User: The target is a PID domain-containing protein from Strongyloidea, possibly just one domain: MDFTFSTCYLGDTKVRFFERFDSHNNVTHESYRSNEENVVDQIENAQIDGILPVEANELQKVNVRVSKHGVWISRNVDSTTVDRIPLVNIVFSLAYDDGFNKYNVAMVVKARQYEPEYKCHVFQCNSLREADEFLRKIDHLFDSVVDTIERREAEECEWVDV

The starting binder is a nanobody: QWQLVESGGGLVQAGGSLRLSCTASGFTVSSAIMGWYRQTAGNEREWVAWIFNVLHSEYADSVKGRFTISRDNAKNTVYLQMNSLKPEDTAVYYCAAELRRLLGSHGEYYWGQGTPVTVSS

A model of the two together, with the target as the first chain:
């Protein structure tokens, strides 16, 4: 079943995981820093650099449609498409407190023009509840995919039981 | 209480294969970003692989094409299949879990005890 909701959209930026820097090129691995911390740092640096705004205005309201096929983002003001993100391209999502009574949701996706880096969509929610619901809706998409794969594997396993 | 228990390490000849396992308790592996790190004496832990979801995994350049991370949600277990092993792969391998931080909850980062792998020439 499709879920559609409204939120604010700060935009997108490119992000990378620290694993990209543990190569033999003398990049020191920053041990044990979480993927969430790394993404938030990059979003905040993009805000400092003026690439992303810190706060959305009324023209940045979006409708987000979440379906078994992925996520569709469209602008509220004119229904133009911001992005259509197939489920297969969604890597992970997170929420964080921006320190100014806003709760941002970041969705990290694969996009061809960003390779070898990732595209990160940043949404701004007005409450903890809104941010948590957004994350849970995205996570629910993966639950059905995981269940389908696990059922298929379990059926193969039962086939070989003694 | 949460726990990560690795197994499957051992001694293997170069060119051989091993499969490491990491079984979680106290949380569901599908709700976490699961990964593997390794450590050699005198060095910091080195990232090896992450699995973000059933559709996405990432690998360090040094292991791409040789190692595969996977998970079995029914057994609450993550695997690292290591093929074409080299003496340079000799290390203690650690399972890691990053539980997603939701607003109003604790984000947690967990390590297993480690399982030693030795690859002989």
């Amino acid at each position: 079943m499709d879920f559609t909701f409204s939120t604010c959209y700060l935009g997108d930026t490119k992000v990378r995981f620290f694993e990209r820097f543990d190569s033999h090129n003398n990049v020191t691995h920053e041990s044990y820093r979480s993927n969430e911390e790394n993404v938030v740092d990059q979003i905040e640096n993009a805000q400092i650099d003026g690439i992303l705004p810190v706060e959305a205005n009324e023209l940045q309201k979006v409708n987000v449609r979440v379906s078994k096929h992925g996520v569709w983002i469209s602008r509220n003001v004119d229904s133009t498409t911001v992005d259509r993100i197939p489920l297969v391209n969604i890597v992970f999502s997170l929420a964080y407190d921006d320190g100014f009574n806003k709760y941002n949701v970041a969705m990290v996706v694969k996009a061809r023009q960003y390779e070898p880096e990732y595209k990160c969509h940043v949404f701004q929610c007005n409450s903890l509840r809104e941010a948590d619901e957004f994350l849970r809706k995205i996570d629910h998409l993966f639950d059905s995919v995981v269940d389908t794969i696990e059922r298929r594997e379990a059926e193969e396993c039962e086939w070989v039981d003694v | 209480q949460w726990q990560l228990v690795e197994s499957g390490g051992g001694l293997v000849q170069a060119g051989g294969s091993l499969r490491l396992s990491c079984t979680a308790s106290g949380f569901t592996v599908s709700s976490a970003i699961m990964g593997w790190y390794r450590q050699t004496a005198g060095n910091e832990r080195e990232w090896v692989a992450w699995i973000f979801n059933v559709l996405h995994s990432e690998y360090a350049d040094s292991v791409k094409g040789r190692f595969t991370i996977s998970r079995d949600n029914a057994k609450n277990t993550v695997y690292l299949q290591m093929n074409s092993l080299k003496p340079e792969d000799t290390a203690v391998y650690y399972c890691a879990a990053e539980l997603r931080r939701l607003l109003g909850s604790h984000g947690e980062y967990y390590w297993g005890q480690g399982t030693p792998v030795t690859v002989s020439s």

Where does it sit?

Model: Its CDR2 loop lies against target Val88 to Phe92 and the helix bearing Phe142, while CDR3 reaches target Asn35, Tyr96 and Asp139. Numbering is sequential along each chain, not by an antibody scheme. None of these binders has been made or tested; structures and outcomes alike are predictions.

User: The first trial changes binder Leu55 to Phe and Tyr109 to Ile, which start against target Val88 and Ser34, respectively. Tell me what that does to predicted affinity.

Model: Raises it, making this the reference, the design to build on and compare against. Phe55 touches target Leu87, Val88, Phe142 and Val145, and Ile109 meets Tyr32 and Ser34. The ring probably fills a hydrophobic patch better, though the pose shifts and either change could contribute.

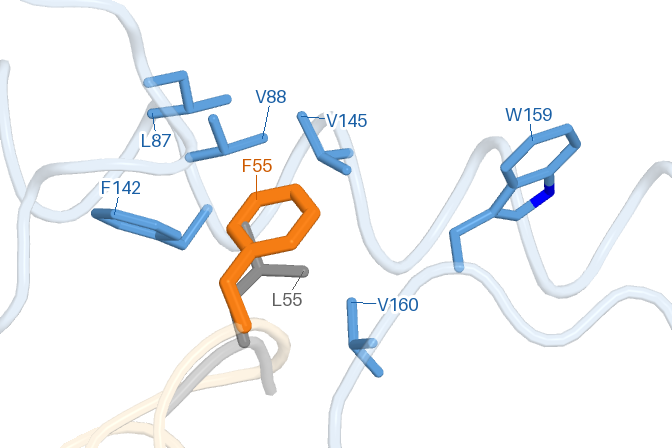
Leu55 to Phe near target Leu87, Val88, Phe142 and Val145, with the old side chain gray, the new orange and target residues blue. These views use one predicted model apiece and draw its polar contacts as dashes; a bond that most other predictions lack is treated as absent in the text.

User: Binder Ser57 has no steady contact, and Leu103 touches target Tyr103 and Leu128. Which way does modelled affinity move with Ser57 to Gln and Leu103 to Pro?

Model: It is predicted to stay put, so the reference stands. Gln57 finds no lasting partner, and Pro103 keeps only target Leu128. The pose shifts, and new contacts from binder Trp50 may compensate.

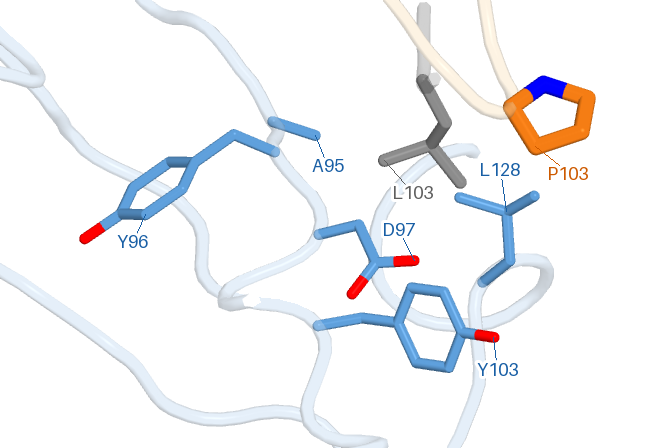
Leu103 to Pro near target Tyr103 and Leu128.

User: Is the nanobody predicted to bind better or worse after Phe52 to Tyr and Phe55 to Leu? Phe52 rests on target Phe17, Asn35, Val91 and Phe92, and Phe55 on its hydrophobic patch.

Model: Worse, by prediction. Tyr52 keeps those partners and adds target Phe18, but Leu55 holds only Val88. The emptier patch is the likelier cause.

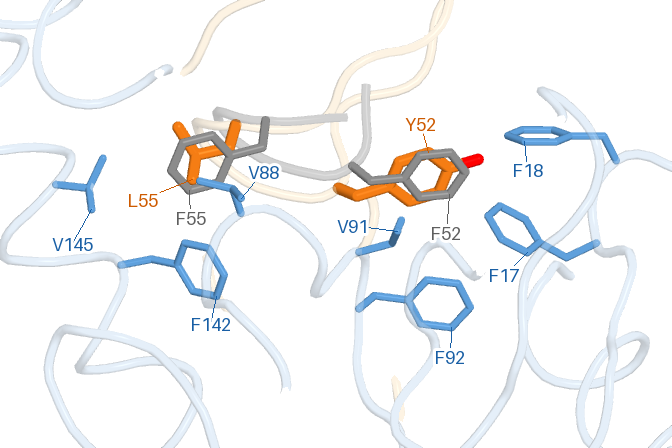
Phe52 to Tyr and Phe55 to Leu near target Phe17, Val88, Phe92 and Phe142.

User: Binder Arg100 touches target Leu135, bonds to the Ser93 backbone and pairs with Asp139; Ile109 meets target Tyr32 and Ser34. Might Arg100 to Asn with Ile109 to Leu be expected to bind more poorly?

Model: No; similar binding is expected. Leu109 keeps the same neighbors, while Asn100 only grazes target Glu36, suggesting that the arginine is dispensable.

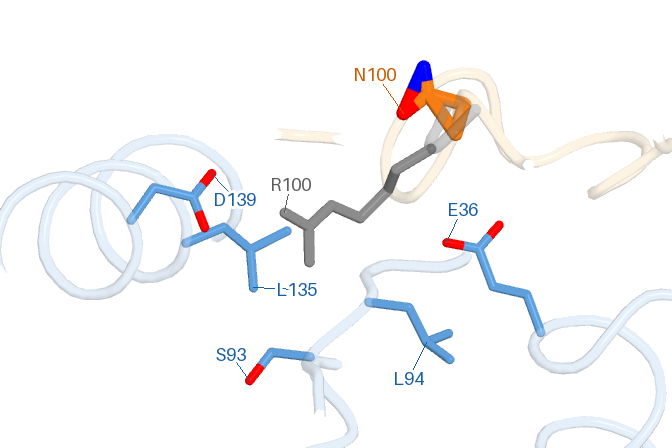
Arg100 to Asn near target Glu36, Ser93 and Asp139.

User: Binder Ser31 lacks a steady partner, and Leu103 touches target Tyr103 and Leu128. Tell me what Ser31 to Arg and Leu103 to Ile do to computed affinity.

Model: They raise it in the model, and both join the reference. Arg31 forms salt bridges with target Asp139 and Asp143, and Ile103 adds Ala95 and Tyr96. Charge pairing with the acidic helix and snugger packing may both help.

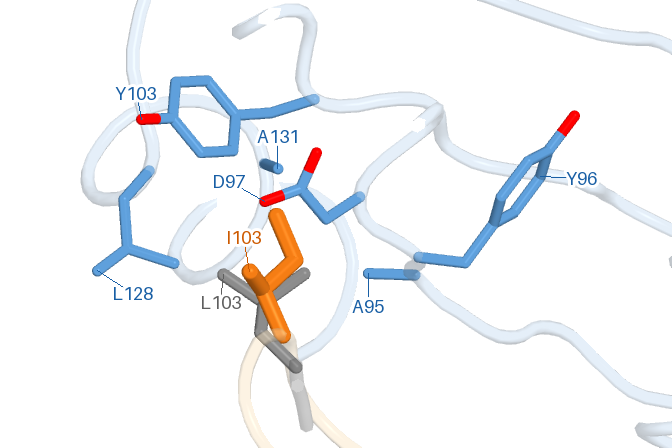
Leu103 to Ile near target Ala95, Tyr96, Tyr103 and Leu128.

User: Which way does modelled affinity move with Glu98 to Trp and Ile103 to Tyr? Glu98 touches target Ser34 and hydrogen-bonds to Asn35; Ile103 occupies the pocket by target Tyr96.

Model: Sharply downward, by prediction. No reliable pose emerges, so contacts cannot explain it. One or both rings may be too bulky.

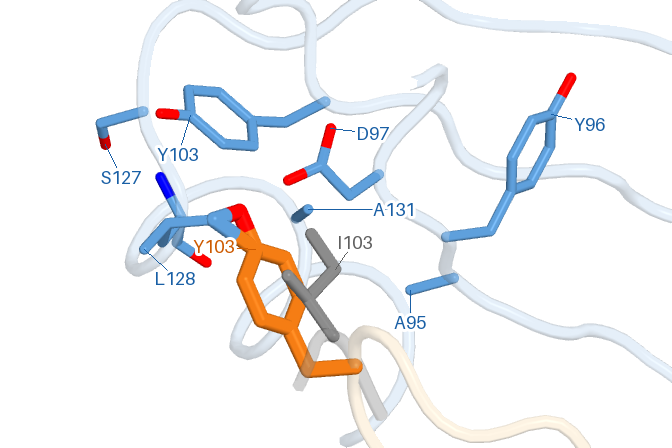
Ile103 to Tyr near target Tyr96, Tyr103 and Leu128.

User: Binder Phe55 now touches target Val88, Phe142 and Val145, while Arg101 brushes Glu36 and Ala95. Is predicted binding better or worse after Phe55 to Leu and Arg101 to Lys?

Model: Worse, the model suggests. The Lys101 backbone bonds to target Glu36, but Leu55 trades Phe142 and Val145 for Ile149, and binder Arg31 loses target Asp139. Removing the ring plausibly loosens the hold on that helix.

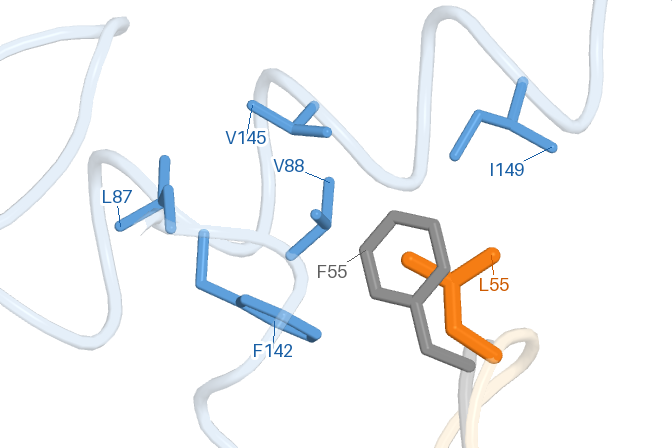
Phe55 to Leu near target Val88, Phe142, Val145 and Ile149.

User: Binder Asn53 hydrogen-bonds to the backbone of target Ile90 and Val91 and touches Phe142; Arg100 pairs with target Asp139. Might Asn53 to Pro with Arg100 to Lys be expected to bind more poorly?

Model: Yes, poorer binding is expected. Pro53 leans on target Phe92, and Lys100 only skims Glu36. Proline cannot replace asparagine's hydrogen bonds, probably the greater loss.

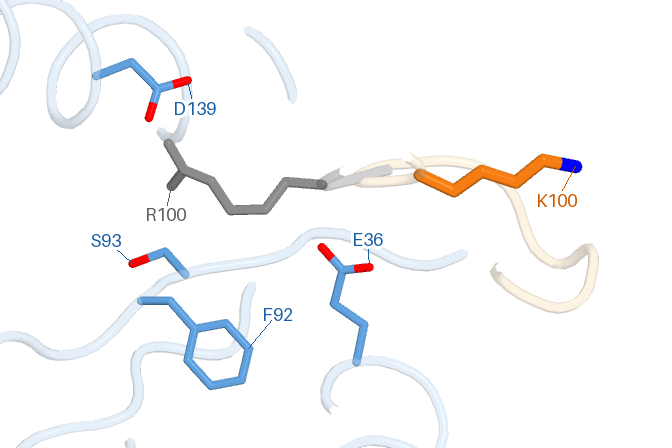
Arg100 to Lys near target Glu36 and Asp139.

User: Tell me what Arg100 to Asp alone does to computed affinity, given the arginine's salt bridge to target Asp139.

Model: Leaves predicted affinity about unchanged. Asp100 hardly reaches target Glu36, and the bridge is gone. Since even charge reversal is tolerated, that bridge seems to add little.

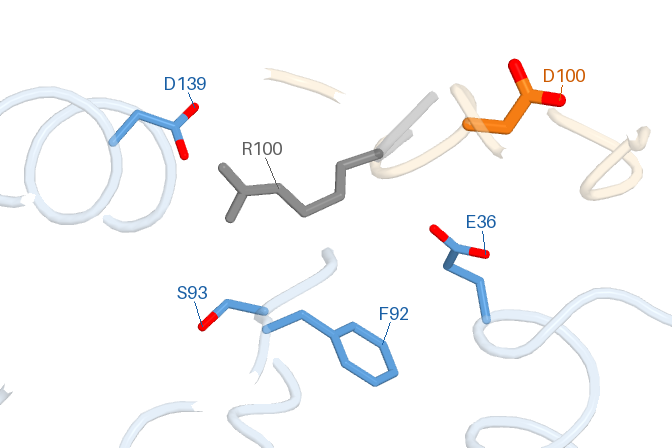
Arg100 to Asp near target Glu36 and Asp139.

User: Binder Asn53 holds the backbone of target Ile90 and Val91, and Glu58 hydrogen-bonds to target Tyr118. Where does predicted affinity go with Asn53 to Leu and Glu58 to Trp?

Model: Far downward, as computed. Trp58 keeps its bond and adds target Phe17 and Val91, but Leu53 retains only Phe142, and binder Arg31 loses target Asp139. The missing backbone bonds probably matter, though tryptophan may share the blame.

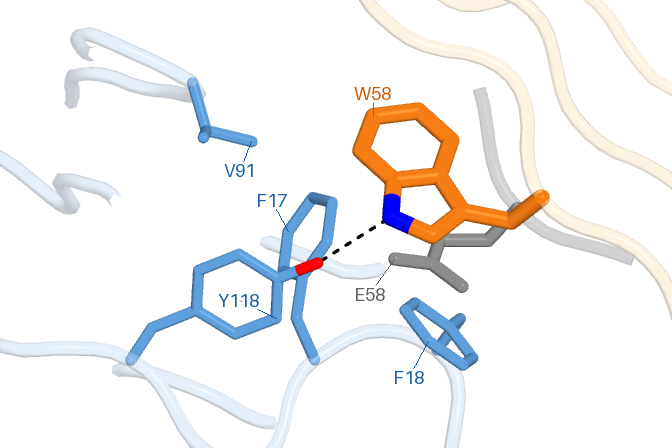
Glu58 to Trp near target Phe17, Val91 and Tyr118.

User: Binder Val54 lies against target Val146. Would modelled binding be better or worse after Val54 to Ile?

Model: Neither; it is predicted to be similar. Ile54 touches the same residue, so its extra carbon apparently gains nothing. The reference keeps valine.

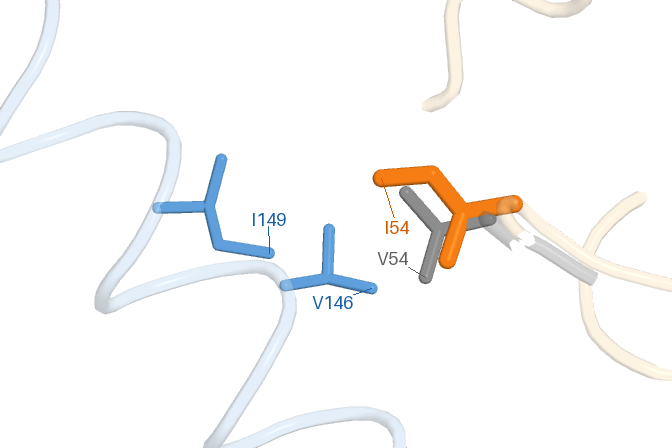
Val54 to Ile near target Val146 and Ile149.

User: Binder Glu98 bonds to target Asn35, and Ile103 contacts target Ala95, Tyr96, Tyr103 and Leu128. Might Glu98 to Phe with Ile103 to Leu be expected to weaken binding?

Model: Yes, weaker binding is expected. Phe98 touches target Ser34 without the Asn35 bonds, and Leu103 lets go of Ala95 and Tyr96. Either loss could be responsible.

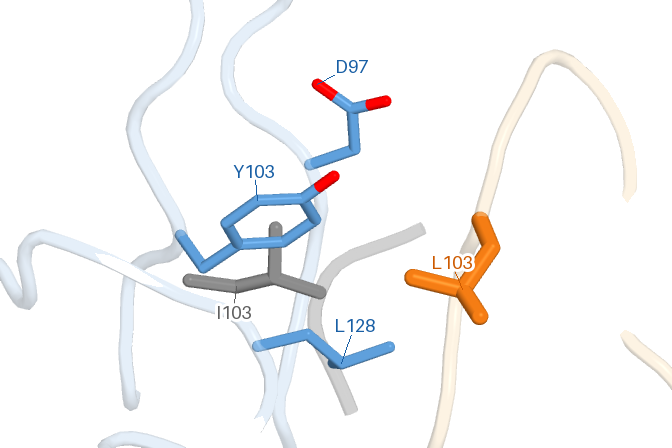
Ile103 to Leu near target Asp97, Tyr103 and Leu128, with the old binder laid onto the new pose.

User: Tell me what Phe55 to Leu and Arg100 to His do to computed affinity. The old residues meet the target's Phe142 patch and Asp139, respectively.

Model: They lower predicted affinity. His100 bonds to the target Ser93 backbone instead, while Leu55 keeps Val88 and Phe142 but loses Val145. Given the tolerance at binder position 100, leucine is the likelier cause.

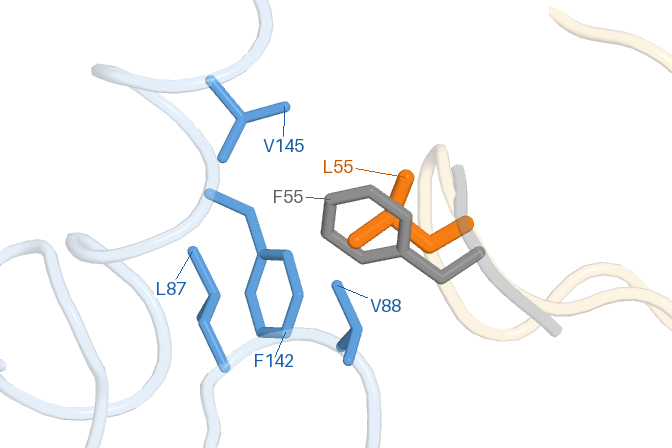
Phe55 to Leu near target Val88, Phe142 and Val145.

User: Binder Leu99 only grazes target Glu36. Which way does modelled affinity move with Leu99 to Ser?

Model: Upward, by prediction, and Ser99 joins the reference. The backbones of binder Ser99 and Arg100 now hydrogen-bond to target Glu36. A smaller side chain may let the loop settle closer.

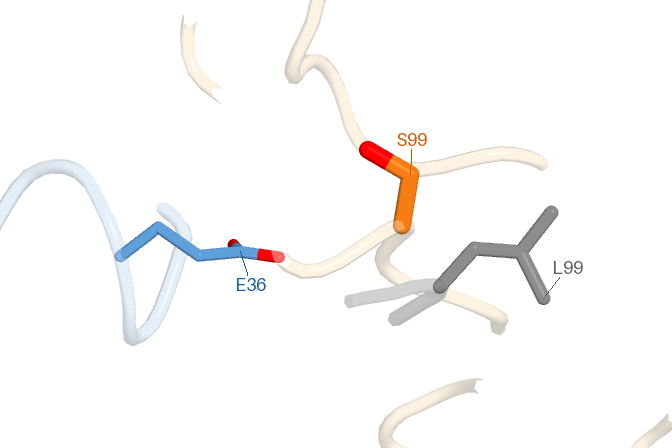
Leu99 to Ser near target Glu36.

User: Binder Phe52 contacts target Phe17, Val91 and Phe92, and Phe55 covers its usual patch. Is predicted binding better or worse after Phe52 to Ser and Phe55 to Leu?

Model: Far worse, as modelled. Ser52 bonds to the target Val91 backbone, Leu55 touches only Val146, and binder Asn53 loses its bonds to the target backbone. Removing both rings probably unseats CDR2.

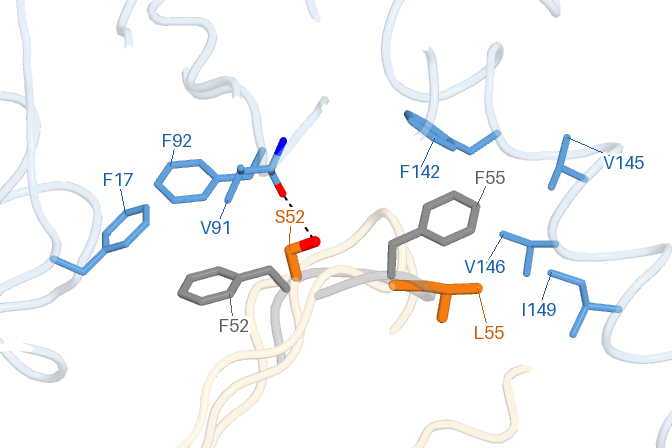
Phe52 to Ser and Phe55 to Leu near target Val91, Phe92, Phe142 and Val146.

User: Binder Trp50 touches target Phe18, Arg20 and Asn35; Ile103 touches target Tyr96, Tyr103 and Leu128. Might Trp50 to Tyr with Ile103 to Met be expected to bind more poorly?

Model: No; binding is expected to be similar, and the reference stands. Tyr50 keeps only target Asn35, now with a hydrogen bond, while Met103 adds Ala95 and Asp97. Gains and losses may cancel.

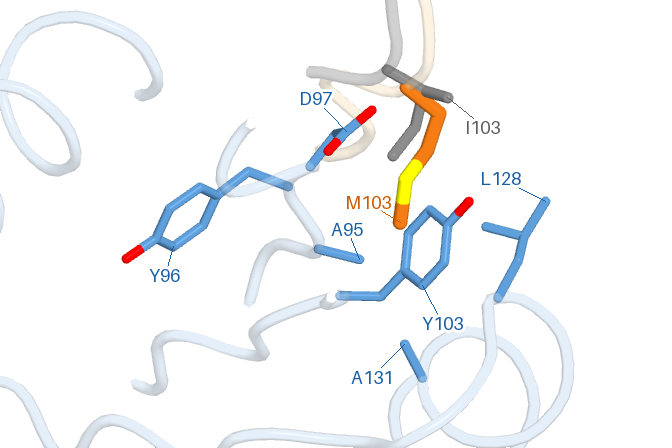
Ile103 to Met near target Ala95, Tyr96, Asp97 and Leu128.

User: Which design is best overall?

Model: The one carrying Ser31 to Arg, Leu55 to Phe, Leu99 to Ser, Leu103 to Ile and Tyr109 to Ile. It is predicted to bind far better than the start, with a confidently modelled interface: QWQLVESGGGLVQAGGSLRLSCTASGFTVSRAIMGWYRQTAGNEREWVAWIFNVFHSEYADSVKGRFTISRDNAKNTVYLQMNSLKPEDTAVYYCAAESRRLIGSHGEIYWGQGTPVTVSS

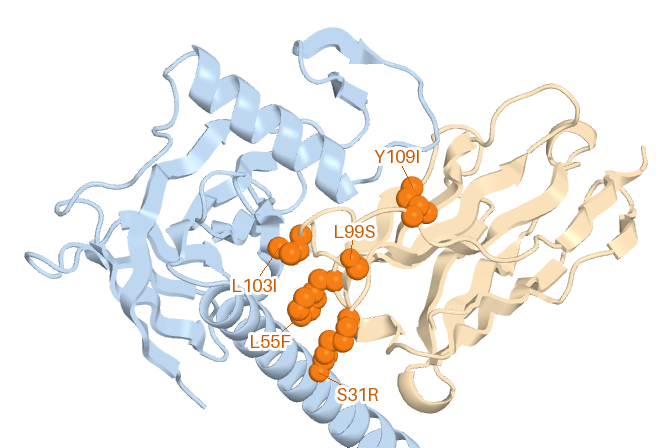
The final complex, with the target pale blue, the binder pale orange and side chains that differ from the start as orange spheres.

User: What does this target want from a binder?

Model: In CDR2, the predictions favor aromatic rings at 52 and 55, against target Phe92 and Phe142 respectively, with Asn53 bonding to the target backbone. Elsewhere they favor a positive residue at 31 facing target Asp139 and Asp143, Glu98 bonding to target Asn35, a small serine at 99, and aliphatic side chains at 103 and 109. Only the serine's benefit is isolated; the rest is inferred from paired changes. Binder position 100 is permissive, and 54 accepts valine or isoleucine.

The predictions disfavor variants that shrink Phe55, especially along with Phe52, remove the hydrogen bonding at 53, or put a bulky ring at 98, particularly with another at 103.